# Study Guide: A Nanobody Against the FdxN Element Excision Controlling Factor Protein

How does a binder grip a surface that is greasy in one place and charged in the next? The site studied here offers an apolar patch, tyrosines beside it, and acidic and basic side chains close together. A good partner has to bury apolar groups, satisfy polar ones and match each charge with its opposite.

The target is the bacterial FdxN element excision controlling factor protein, and the binder is a nanobody. Structures and outcomes alike are computed, not measured, so every change in binding below is a prediction.

Target sequence: MDCQVESYQAIAQEIINDYARYQPSLGEIELRAIADGDSYLLISFGWNGDRRVHSTIIHLRIVDGKFWIERDETEEGVTQDLLERNVPKSDIVLAFYHPEDRKLTEFANA

Starting binder sequence: QVQLQESGGGLVQPGGSLRLSCAASGDIKRFVEVGWYRQAPGHQRELVAVKPRFLGPMYTESVKGRFTISRDNARKMVYLQMNSLKPEDTAVYYCNARRRRGPRSPGDEYDYWGQGTQVTVSS

Predicted structure:
């Protein structure tokens, strides 16, 4: 458990850092990876012309040795990034669904 | 290796519309950005529009409100809808897709380019 948690912490950090390295070819948009405790965030902010951009793109948590995906604005889903790093579906909770709706997924309820 | 093939260029009158298509020979869902560039004779290639993987589309000022980029990962297509065309839009248009190799060192990024399609706006 403790070794797996440390491994999952490294995976979470690696994922948000990888997304944060993207530099859009247009606009003045920054992407920042932020970790605090077992919460891992990717935020975007800046300007697209005169339009203010500010959004949380990804919010991951590690709770009781599992990934809790609180927010995911990516097109393919951050679950794919986790699966590619050999995180089993039983260790992934789609927290953006109501607990009753999670039962309809192939991922963990809690 | 991904190859990009543009289509949909041609001759159109000012105020007209064209839809450019870009077909990819492989999976484009891992590309962090797709886009369209254009080059007029005697000018440098300039960026027109981009669609990042997880951000909204972005446009240069001269085409905002007239052009719309879209990306269909399932069909491996990138589109550029061009409305209210002007003679200044005359150029060869190139499809571009940009890939990152994941969390590796800087320099793991590279571009794929199409061959280009001519758009001519004249009376």
């Amino acid at each position: 458990m403790d070794c797996q948690v440390e491994s999952y912490q490294a995976i979470a950090q690696e994922i948000i850092n990888d997304y944060a390295r993207y530099q859009p070819s247009l606009g003045e948009i920054e992407l920042r990876a932020i970790a605090d405790g077992d919460s891992y965030l990717l935020i975007s902010f800046g300007w697209n012309g005169d339009r203010r951009v500010h959004s949380t793109i990804i919010h991951l948590r590690i709770v009781d040795g599992k990934f809790w995906i609180e927010r995911d604005e990516t097109e393919e889903g951050v679950t794919q990034d986790l699966l590619e790093r050999n995180v089993p579906k039983s260790d992934i909770v789609l927290a953006f669904y109501h607990p009753e709706d999670r039962k309809l997924t192939e991922f963990a309820n809690a | 290796q991904v190859q990009l093939q543009e289509s949909g260029g041609g001759l159109v009158q000012p105020g007209g519309s064209l839809r450019l298509s870009c077909a990819a020979s492989g999976d484009i869902k891992r590309f962090v950005e797709v886009g369209w560039y254009r080059q007029a004779p005697g000018h440098q290639r300039e960026l027109v529009a981009v669609k990042p993987r997880f951000l909204g589309p972005m446009y240069t000022e001269s085409v905002k409100g007239r052009f719309t980029i879209s990306r269909d990962n399932a069909r491996k297509m990138v589109y550029l809808q061009m409305n209210s065309l002007k003679p200044e839009d005359t150029a060869v248009y190139y499809c571009n897709a940009r890939r990152r190799r994941g969390p590796r060192s800087p320099g793991d990024e590279y571009d794929y380019w199409g061959q280009g399609t001519q758009v001519t706006v004249s009376s």

Residues are numbered sequentially along each chain shown. On the target, I29, L31 and I57 form the apolar patch, Y19 and Y22 supply the aromatic rings, and E14, D18, R21, R51, E84 and R85 supply the charges. In the starting model, binder F54 covers the apolar patch, while binder E33 and R98 hydrogen-bond near target S25. Each step applies its substitutions to the current lead, the best design so far.

1. Problem: In the computational model, do K51R and F54W in CDR2, with R104F in CDR3, tighten or loosen the complex with the target?

Solution: They loosen it, and the predicted loss is large, so the starting design remains the current lead. There, F54 packs against target Y19, Y22, L31, I57 and T74, K51 lies at the edge near target E75, and R104 has no steady contact. The variant gives no dependable placement to compare. Tryptophan is bulkier than phenylalanine and may crowd this patch.

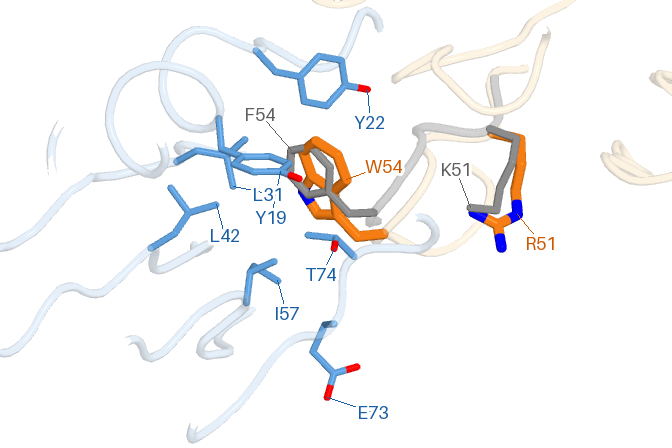
Close-up of F54W and K51R, with old side chains gray, new ones orange, and target residues including Y19, Y22, L31 and I57 blue. Dashes in these pictures mark polar contacts in a single prediction; a bond that most other predictions lack is treated as absent in the text.

2. Problem: A colleague thinks that the variant with K51L in CDR2 and R98A and P103A in CDR3 binds more poorly than the current lead. Is that true?

Solution: Yes, the colleague is right according to the model, by a wide margin, and the current lead stays. R98 hydrogen-bonds through its side chain to target S25 and to the backbone of target Q23. K51 and P103 make only marginal contacts. The variant's pose is unreliable, but alanine cannot replace those side-chain hydrogen bonds, which probably contributes to the loss.

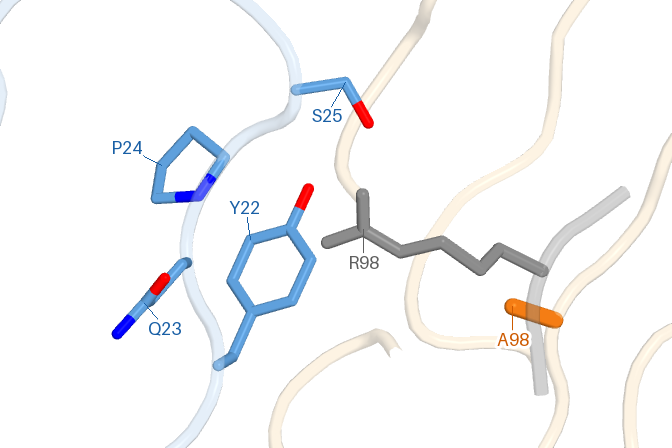
Close-up of R98A beside target Y22, Q23, P24 and S25.

3. Problem: Give a call on V32I in CDR1, R53K in CDR2 and R100L in CDR3: keep, cut, or indifferent?

Solution: Keep; predicted binding improves, and all three substitutions enter the current lead. I32 now reaches target Y19 as well as Y22. K53 gives up a hydrogen bond to target Y19 and a salt bridge with target E76, and packs on target T74 instead. R100 sits near target R21, whereas L100 packs on target D18, Y19 and Y22. Removing that like-charge pair plausibly helps, though the three substitutions are not separated.

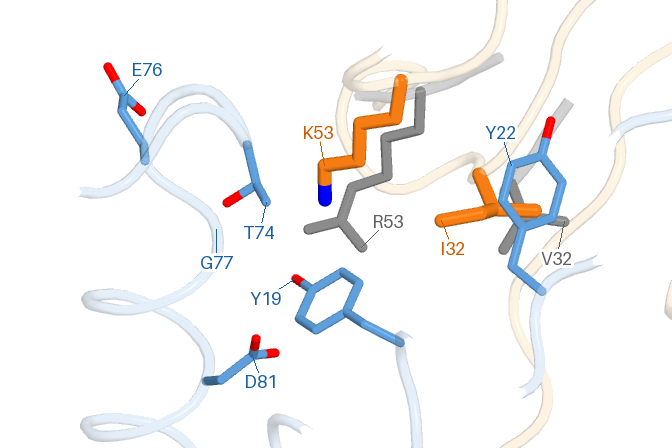
Close-up of R53K and V32I, with target Y19, Y22, T74 and E76 among the residues drawn.

4. Problem: Following G102S, P103V and D108G, all in CDR3, how does the binder compare with the current lead in its binding to the target?

Solution: It is predicted to bind better, and the trio is carried forward. None of the three original residues has a steady target contact. S102 now hydrogen-bonds to target D18 and V103 packs on target E14, while G108 still touches nothing steadily. Nearby, the unchanged R104 gains a salt bridge with target E14 and packs on it and on target R85. The new pairing of opposite charges may be part of the gain.

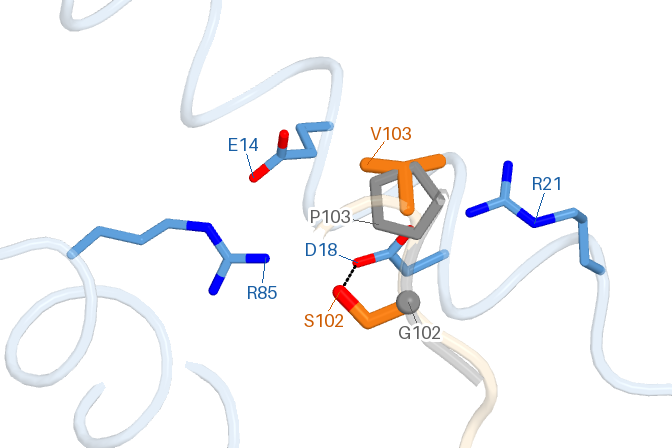
Close-up of P103V and G102S near target E14, D18, R21 and R85.

5. Problem: Does the variant with L55Y in CDR2 and R98M and V103D in CDR3 outperform the current lead at binding?

Solution: No, it underperforms badly in the prediction, and the current lead is unchanged. In that lead, L55 packs on target P24 and I29, R98 makes its hydrogen bonds to target Q23 and S25, and V103 lies against target E14. The model cannot place the variant with confidence. One likely difficulty is V103D, which brings a negative charge towards the acidic E14.

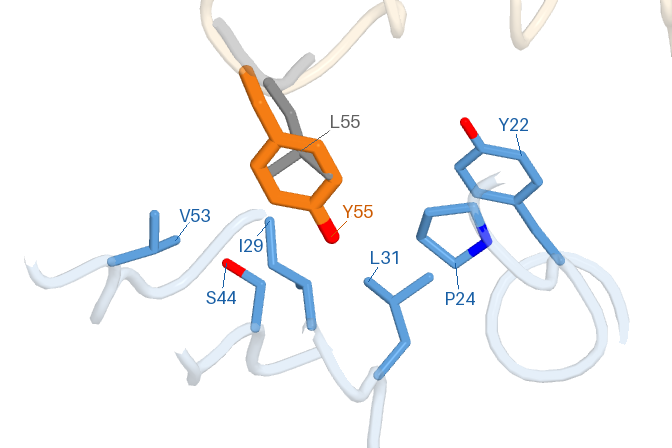
Close-up of L55Y, with target Y22, P24, I29 and L31 among the residues drawn.

6. Problem: Is the combination of V50I in CDR2 with L100F and V103A in CDR3 an upgrade?

Solution: No, a downgrade: binding is predicted to be worse, and the current lead holds. I50 actually gains contacts, touching target P24 and S25 as well as L26. F100, however, leaves target D18 and Y19 for R21. A103 loses the packing on target E14 but forms a backbone hydrogen bond to target D18. Alanine's smaller side chain probably explains the lost E14 contact; which substitution costs the most is unresolved.

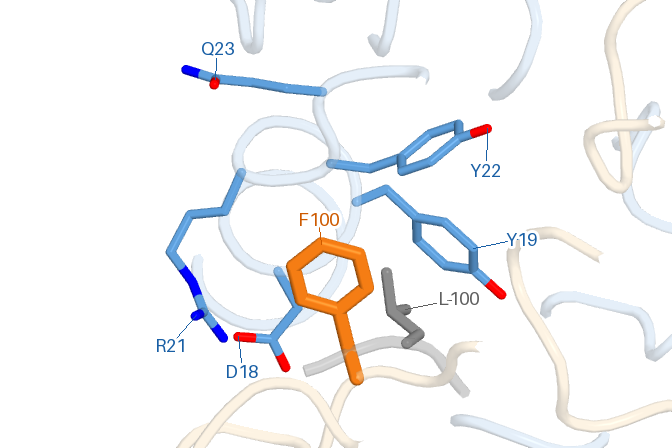
Close-up of L100F, with target D18, Y19, R21 and Y22 among the residues drawn.

7. Problem: In the computational model, do R30K in CDR1, G56D in CDR2 and S105E in CDR3 tighten or loosen the complex?

Solution: Neither; predicted binding is about the same, and the substitutions are not adopted. R30 forms salt bridges with target D81 and E84, and K30 keeps only the one with E84. D56 gains a salt bridge with target R51, where G56 had no steady contact. E105, like S105, has none. The unchanged L100 trades target D18 for Y22. Gains and losses may simply offset one another.

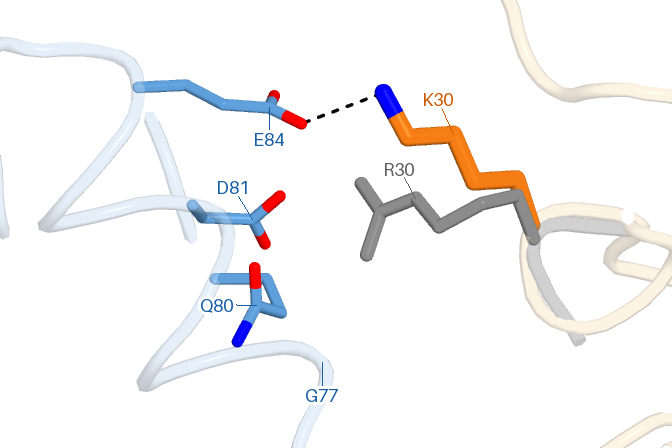
Close-up of R30K near target G77, Q80, D81 and E84.

8. Problem: A colleague thinks that F54Y, P57L and Y59F, all in CDR2, leave the binder weaker than the current lead. Is that so?

Solution: Yes, the model agrees, and the predicted drop is large; the current lead stays. F54 packs on target Y19, Y22, L31, I57, E73 and T74, P57 makes a backbone hydrogen bond to target N48, and Y59 has only a faint contact with target L26. No trustworthy pose emerges for the variant. Tyrosine adds a polar hydroxyl to a ring that lies against apolar residues, a possible penalty.

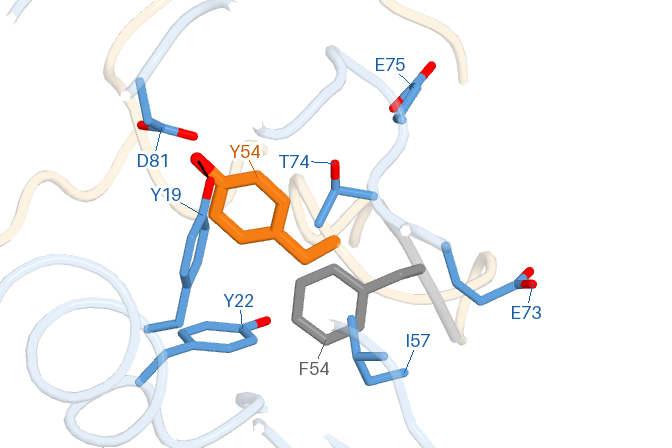
Close-up of F54Y, with target Y19, Y22, I57 and T74 among the residues drawn.

9. Problem: Give a call on R30F and I32L in CDR1 with V50H in CDR2: keep, cut, or indifferent?

Solution: Cut; predicted binding worsens greatly, and the current lead is retained. R30 has its salt bridges with target D81 and E84, I32 packs on target Y19 and Y22, and V50 packs on target L26. The variant's contacts cannot be read reliably. Phenylalanine has no charge to offer the two acids, which may be one cause among the three changes.

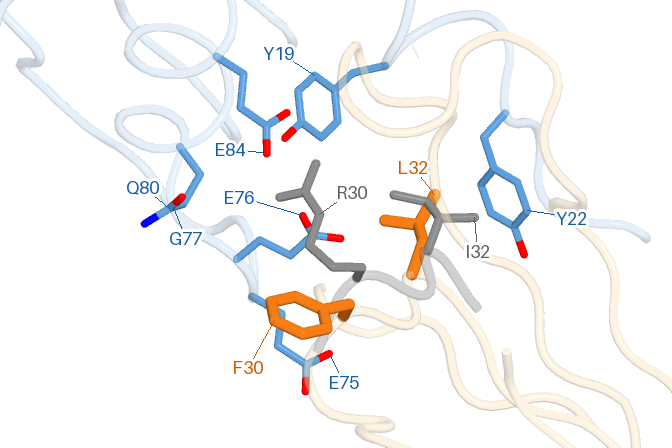
Close-up of R30F and I32L, with target Y19, Y22, Q80 and E84 among the residues drawn.

10. Problem: Following K29I and E33D in CDR1 and F54Y in CDR2, how does the binder compare with the current lead?

Solution: It is predicted to bind far worse, so nothing is carried forward. E33 hydrogen-bonds to target Y22 and S25, including the S25 backbone, while K29 only grazes target E75 and E76. F54 fills its usual place on the apolar patch. The variant has no settled pose. Aspartate keeps the charge of glutamate but is shorter, so it may not reach the same partners.

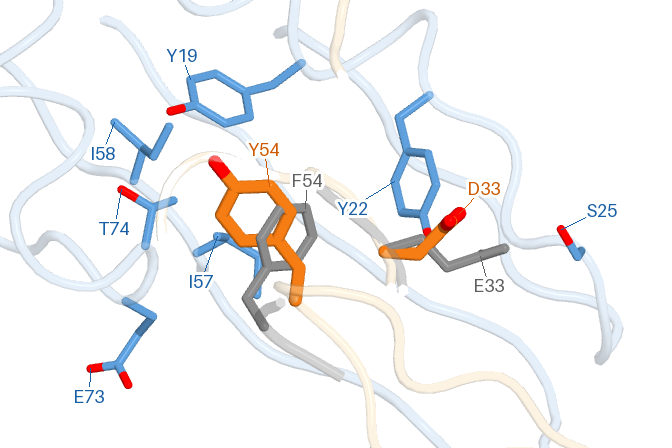
Close-up of F54Y and E33D, the variant laid onto the earlier design's pose, with target Y19, Y22, S25 and I57 among the residues drawn.

11. Problem: Does the variant with I32L in CDR1 and V50I and M58L in CDR2 outperform the current lead?

Solution: No, it underperforms by a large predicted margin, and the current lead stands. Yet L32 keeps I32's contacts with target Y19 and Y22, I50 adds target P24 and S25 to L26, and L58 adds target I29 and N48 to L26. The losses lie elsewhere: the hydrogen bonds from P57 to target N48 and from S102 to target D18, and L100's packing on target Y19. These contacts do not fully explain so large a drop.

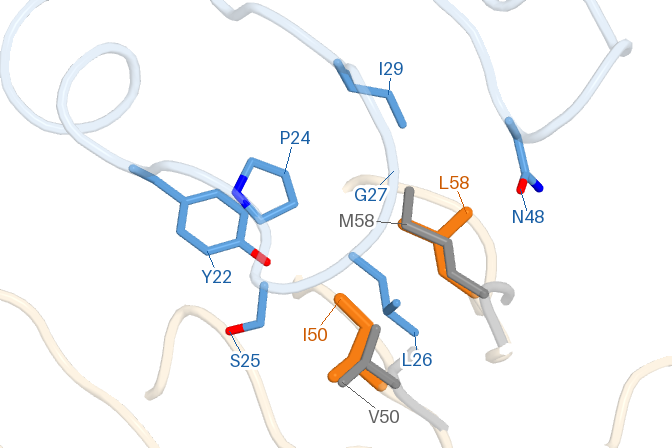
Close-up of M58L and V50I, with target P24, S25, L26 and I29 among the residues drawn.

12. Problem: Is the set of R30K in CDR1, G56D in CDR2 and P106G in CDR3 an upgrade?

Solution: Yes, an upgrade in predicted binding, and all three substitutions join the current lead. K30 keeps the salt bridge with target E84, D56 sits loosely near target R51, and position 106 has no steady contact before or after. M58 gains target I29, while R98 and L100 gain target Y22. K53 loses target E75, and target D18 loses contact with L100 and S102. Step 7 pairs R30K and G56D with S105E and is flat, so the third substitution matters; glycine's greater flexibility than proline may help the loop.

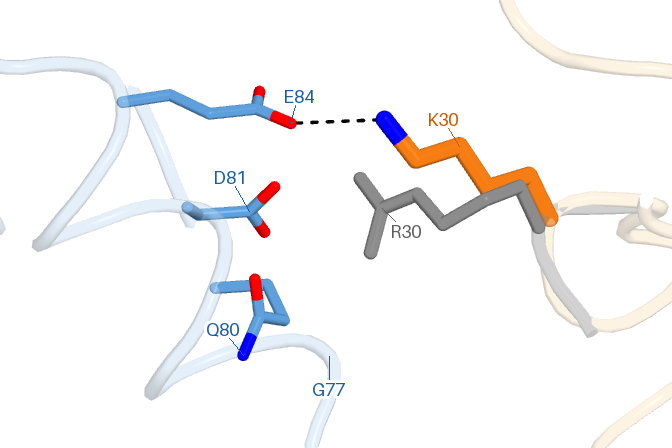
Close-up of R30K in this second combination, with target G77, Q80, D81 and E84.

13. Problem: In the computational model, do D56N in CDR2 and R98Y and R101N in CDR3 tighten or loosen the complex?

Solution: They loosen it, and the current lead remains. Y98 still packs on target Y22 but loses R98's hydrogen bonds to target Q23 and S25, a likely cost. N56 drops the faint contact with target R51, while N101 keeps the backbone hydrogen bond to target R21. L100 gains R21, but contacts from I32 to target Y19, P57 to N48 and V103 to E14 disappear.

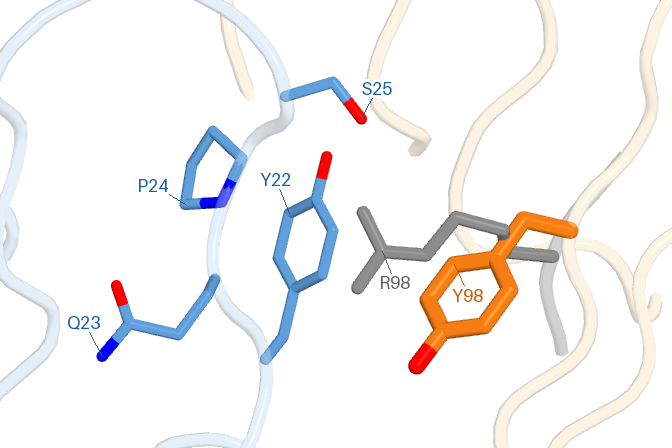
Close-up of R98Y beside target Y22, Q23, P24 and S25.

14. Problem: A colleague thinks that V50Y in CDR2, with R101K and V103Y in CDR3, makes a poorer binder than the current lead. Is the colleague right?

Solution: Yes, and the predicted loss is large; the current lead is kept. V50 lightly touches target S25 and L26, R101 makes a backbone hydrogen bond to target R21, and V103 packs on target E14 and D18 with a backbone hydrogen bond to D18. The variant has no reliable pose. Tyrosine is much larger than valine, so crowding at positions 50 and 103 is a reasonable suspicion.

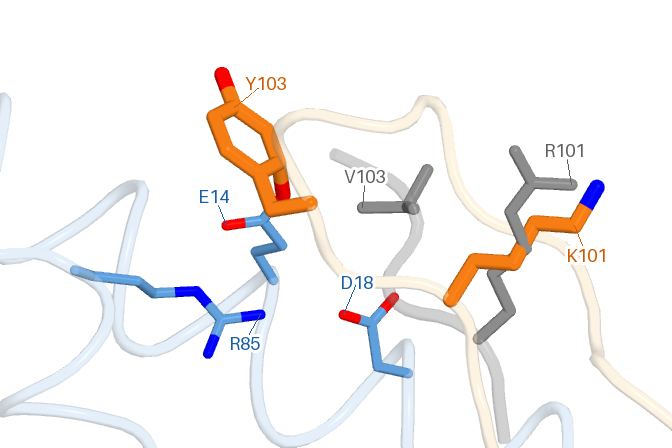
Close-up of V103Y and R101K near target E14, D18 and R85.

15. Problem: Give a call on K53I and D56I in CDR2 with L100V in CDR3: keep, cut, or indifferent?

Solution: Cut; binding is predicted to be far worse, and the current lead holds. I53 packs on target T74 and E75 but loses K53's hydrogen bond to the T74 backbone, as expected for a side chain with no polar group. I56 only brushes target N48 and R51, and V100 still packs on target Y22. F54 also loses target Y19 and T74, and P57 its hydrogen bond to N48.

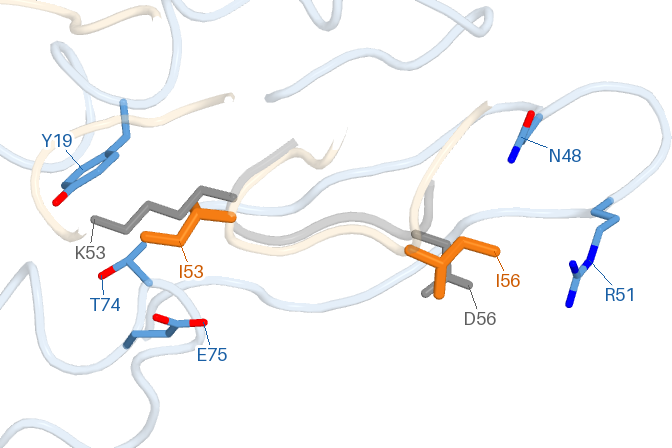
Close-up of K53I and D56I, with target Y19, N48, R51 and T74 among the residues drawn.

16. Problem: Following E33K in CDR1, F54K in CDR2 and R98V in CDR3, how does the binder compare with the current lead?

Solution: It is predicted to bind far worse, and the current lead is unchanged. The step alters three main contacts at once: E33's hydrogen bonds to target Y22 and S25, F54's packing on the apolar patch, and R98's hydrogen bonds to target Q23 and S25. No dependable pose results. Lysine puts a charge where a phenylalanine ring meets target L31 and I57, a plausible part of the problem.

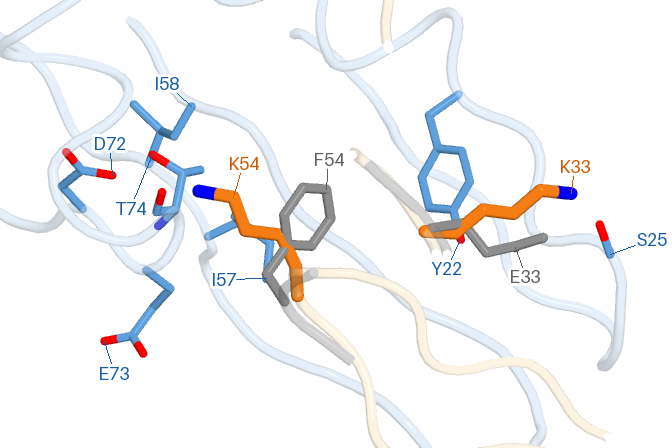
Close-up of F54K and E33K, the variant laid onto the earlier design's pose, with target Y22, S25, I57 and T74 among the residues drawn.

The best design overall is the lead set at step 12. It is predicted to bind far better than the starting design and carries V32I, R53K, R100L, G102S, P103V, D108G, R30K, G56D and P106G.

Final binder sequence: QVQLQESGGGLVQPGGSLRLSCAASGDIKKFIEVGWYRQAPGHQRELVAVKPKFLDPMYTESVKGRFTISRDNARKMVYLQMNSLKPEDTAVYYCNARRLRSVRSGGGEYDYWGQGTQVTVSS

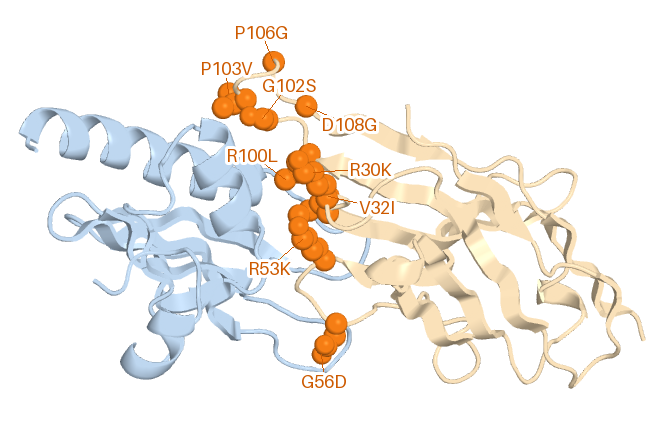
The whole final complex, target pale blue and binder pale orange, with the side chains that differ from the start shown as orange spheres.

What does this target want from a binder? The predictions favor an apolar aromatic ring at binder position 54, over target Y19, Y22, L31 and I57: sets containing tryptophan, tyrosine or lysine there all fall sharply. They favor arginine at 98 and glutamate at 33, whose hydrogen bonds converge around target S25. Every set that replaces either one is predicted to be weaker.

Around this core, a positive charge at 30 suits target E84, and lysine at 53 suits the T74 backbone. Isoleucine at 32 and leucine at 100 suit the target tyrosines, and valine at 103 sits well beside E14 and D18, with R104 close by to pair with E14. The backbone hydrogen bond from P57 to target N48 also deserves protection, since the sets that visibly lose it all rank lower.

What the predictions disfavor is a positive charge at 100 near target R21, an acid at 103 near E14, and the loss of polar groups at 33, 53 or 98. Because substitutions are always tested in groups, these remain well-supported suspicions about single positions, not proofs.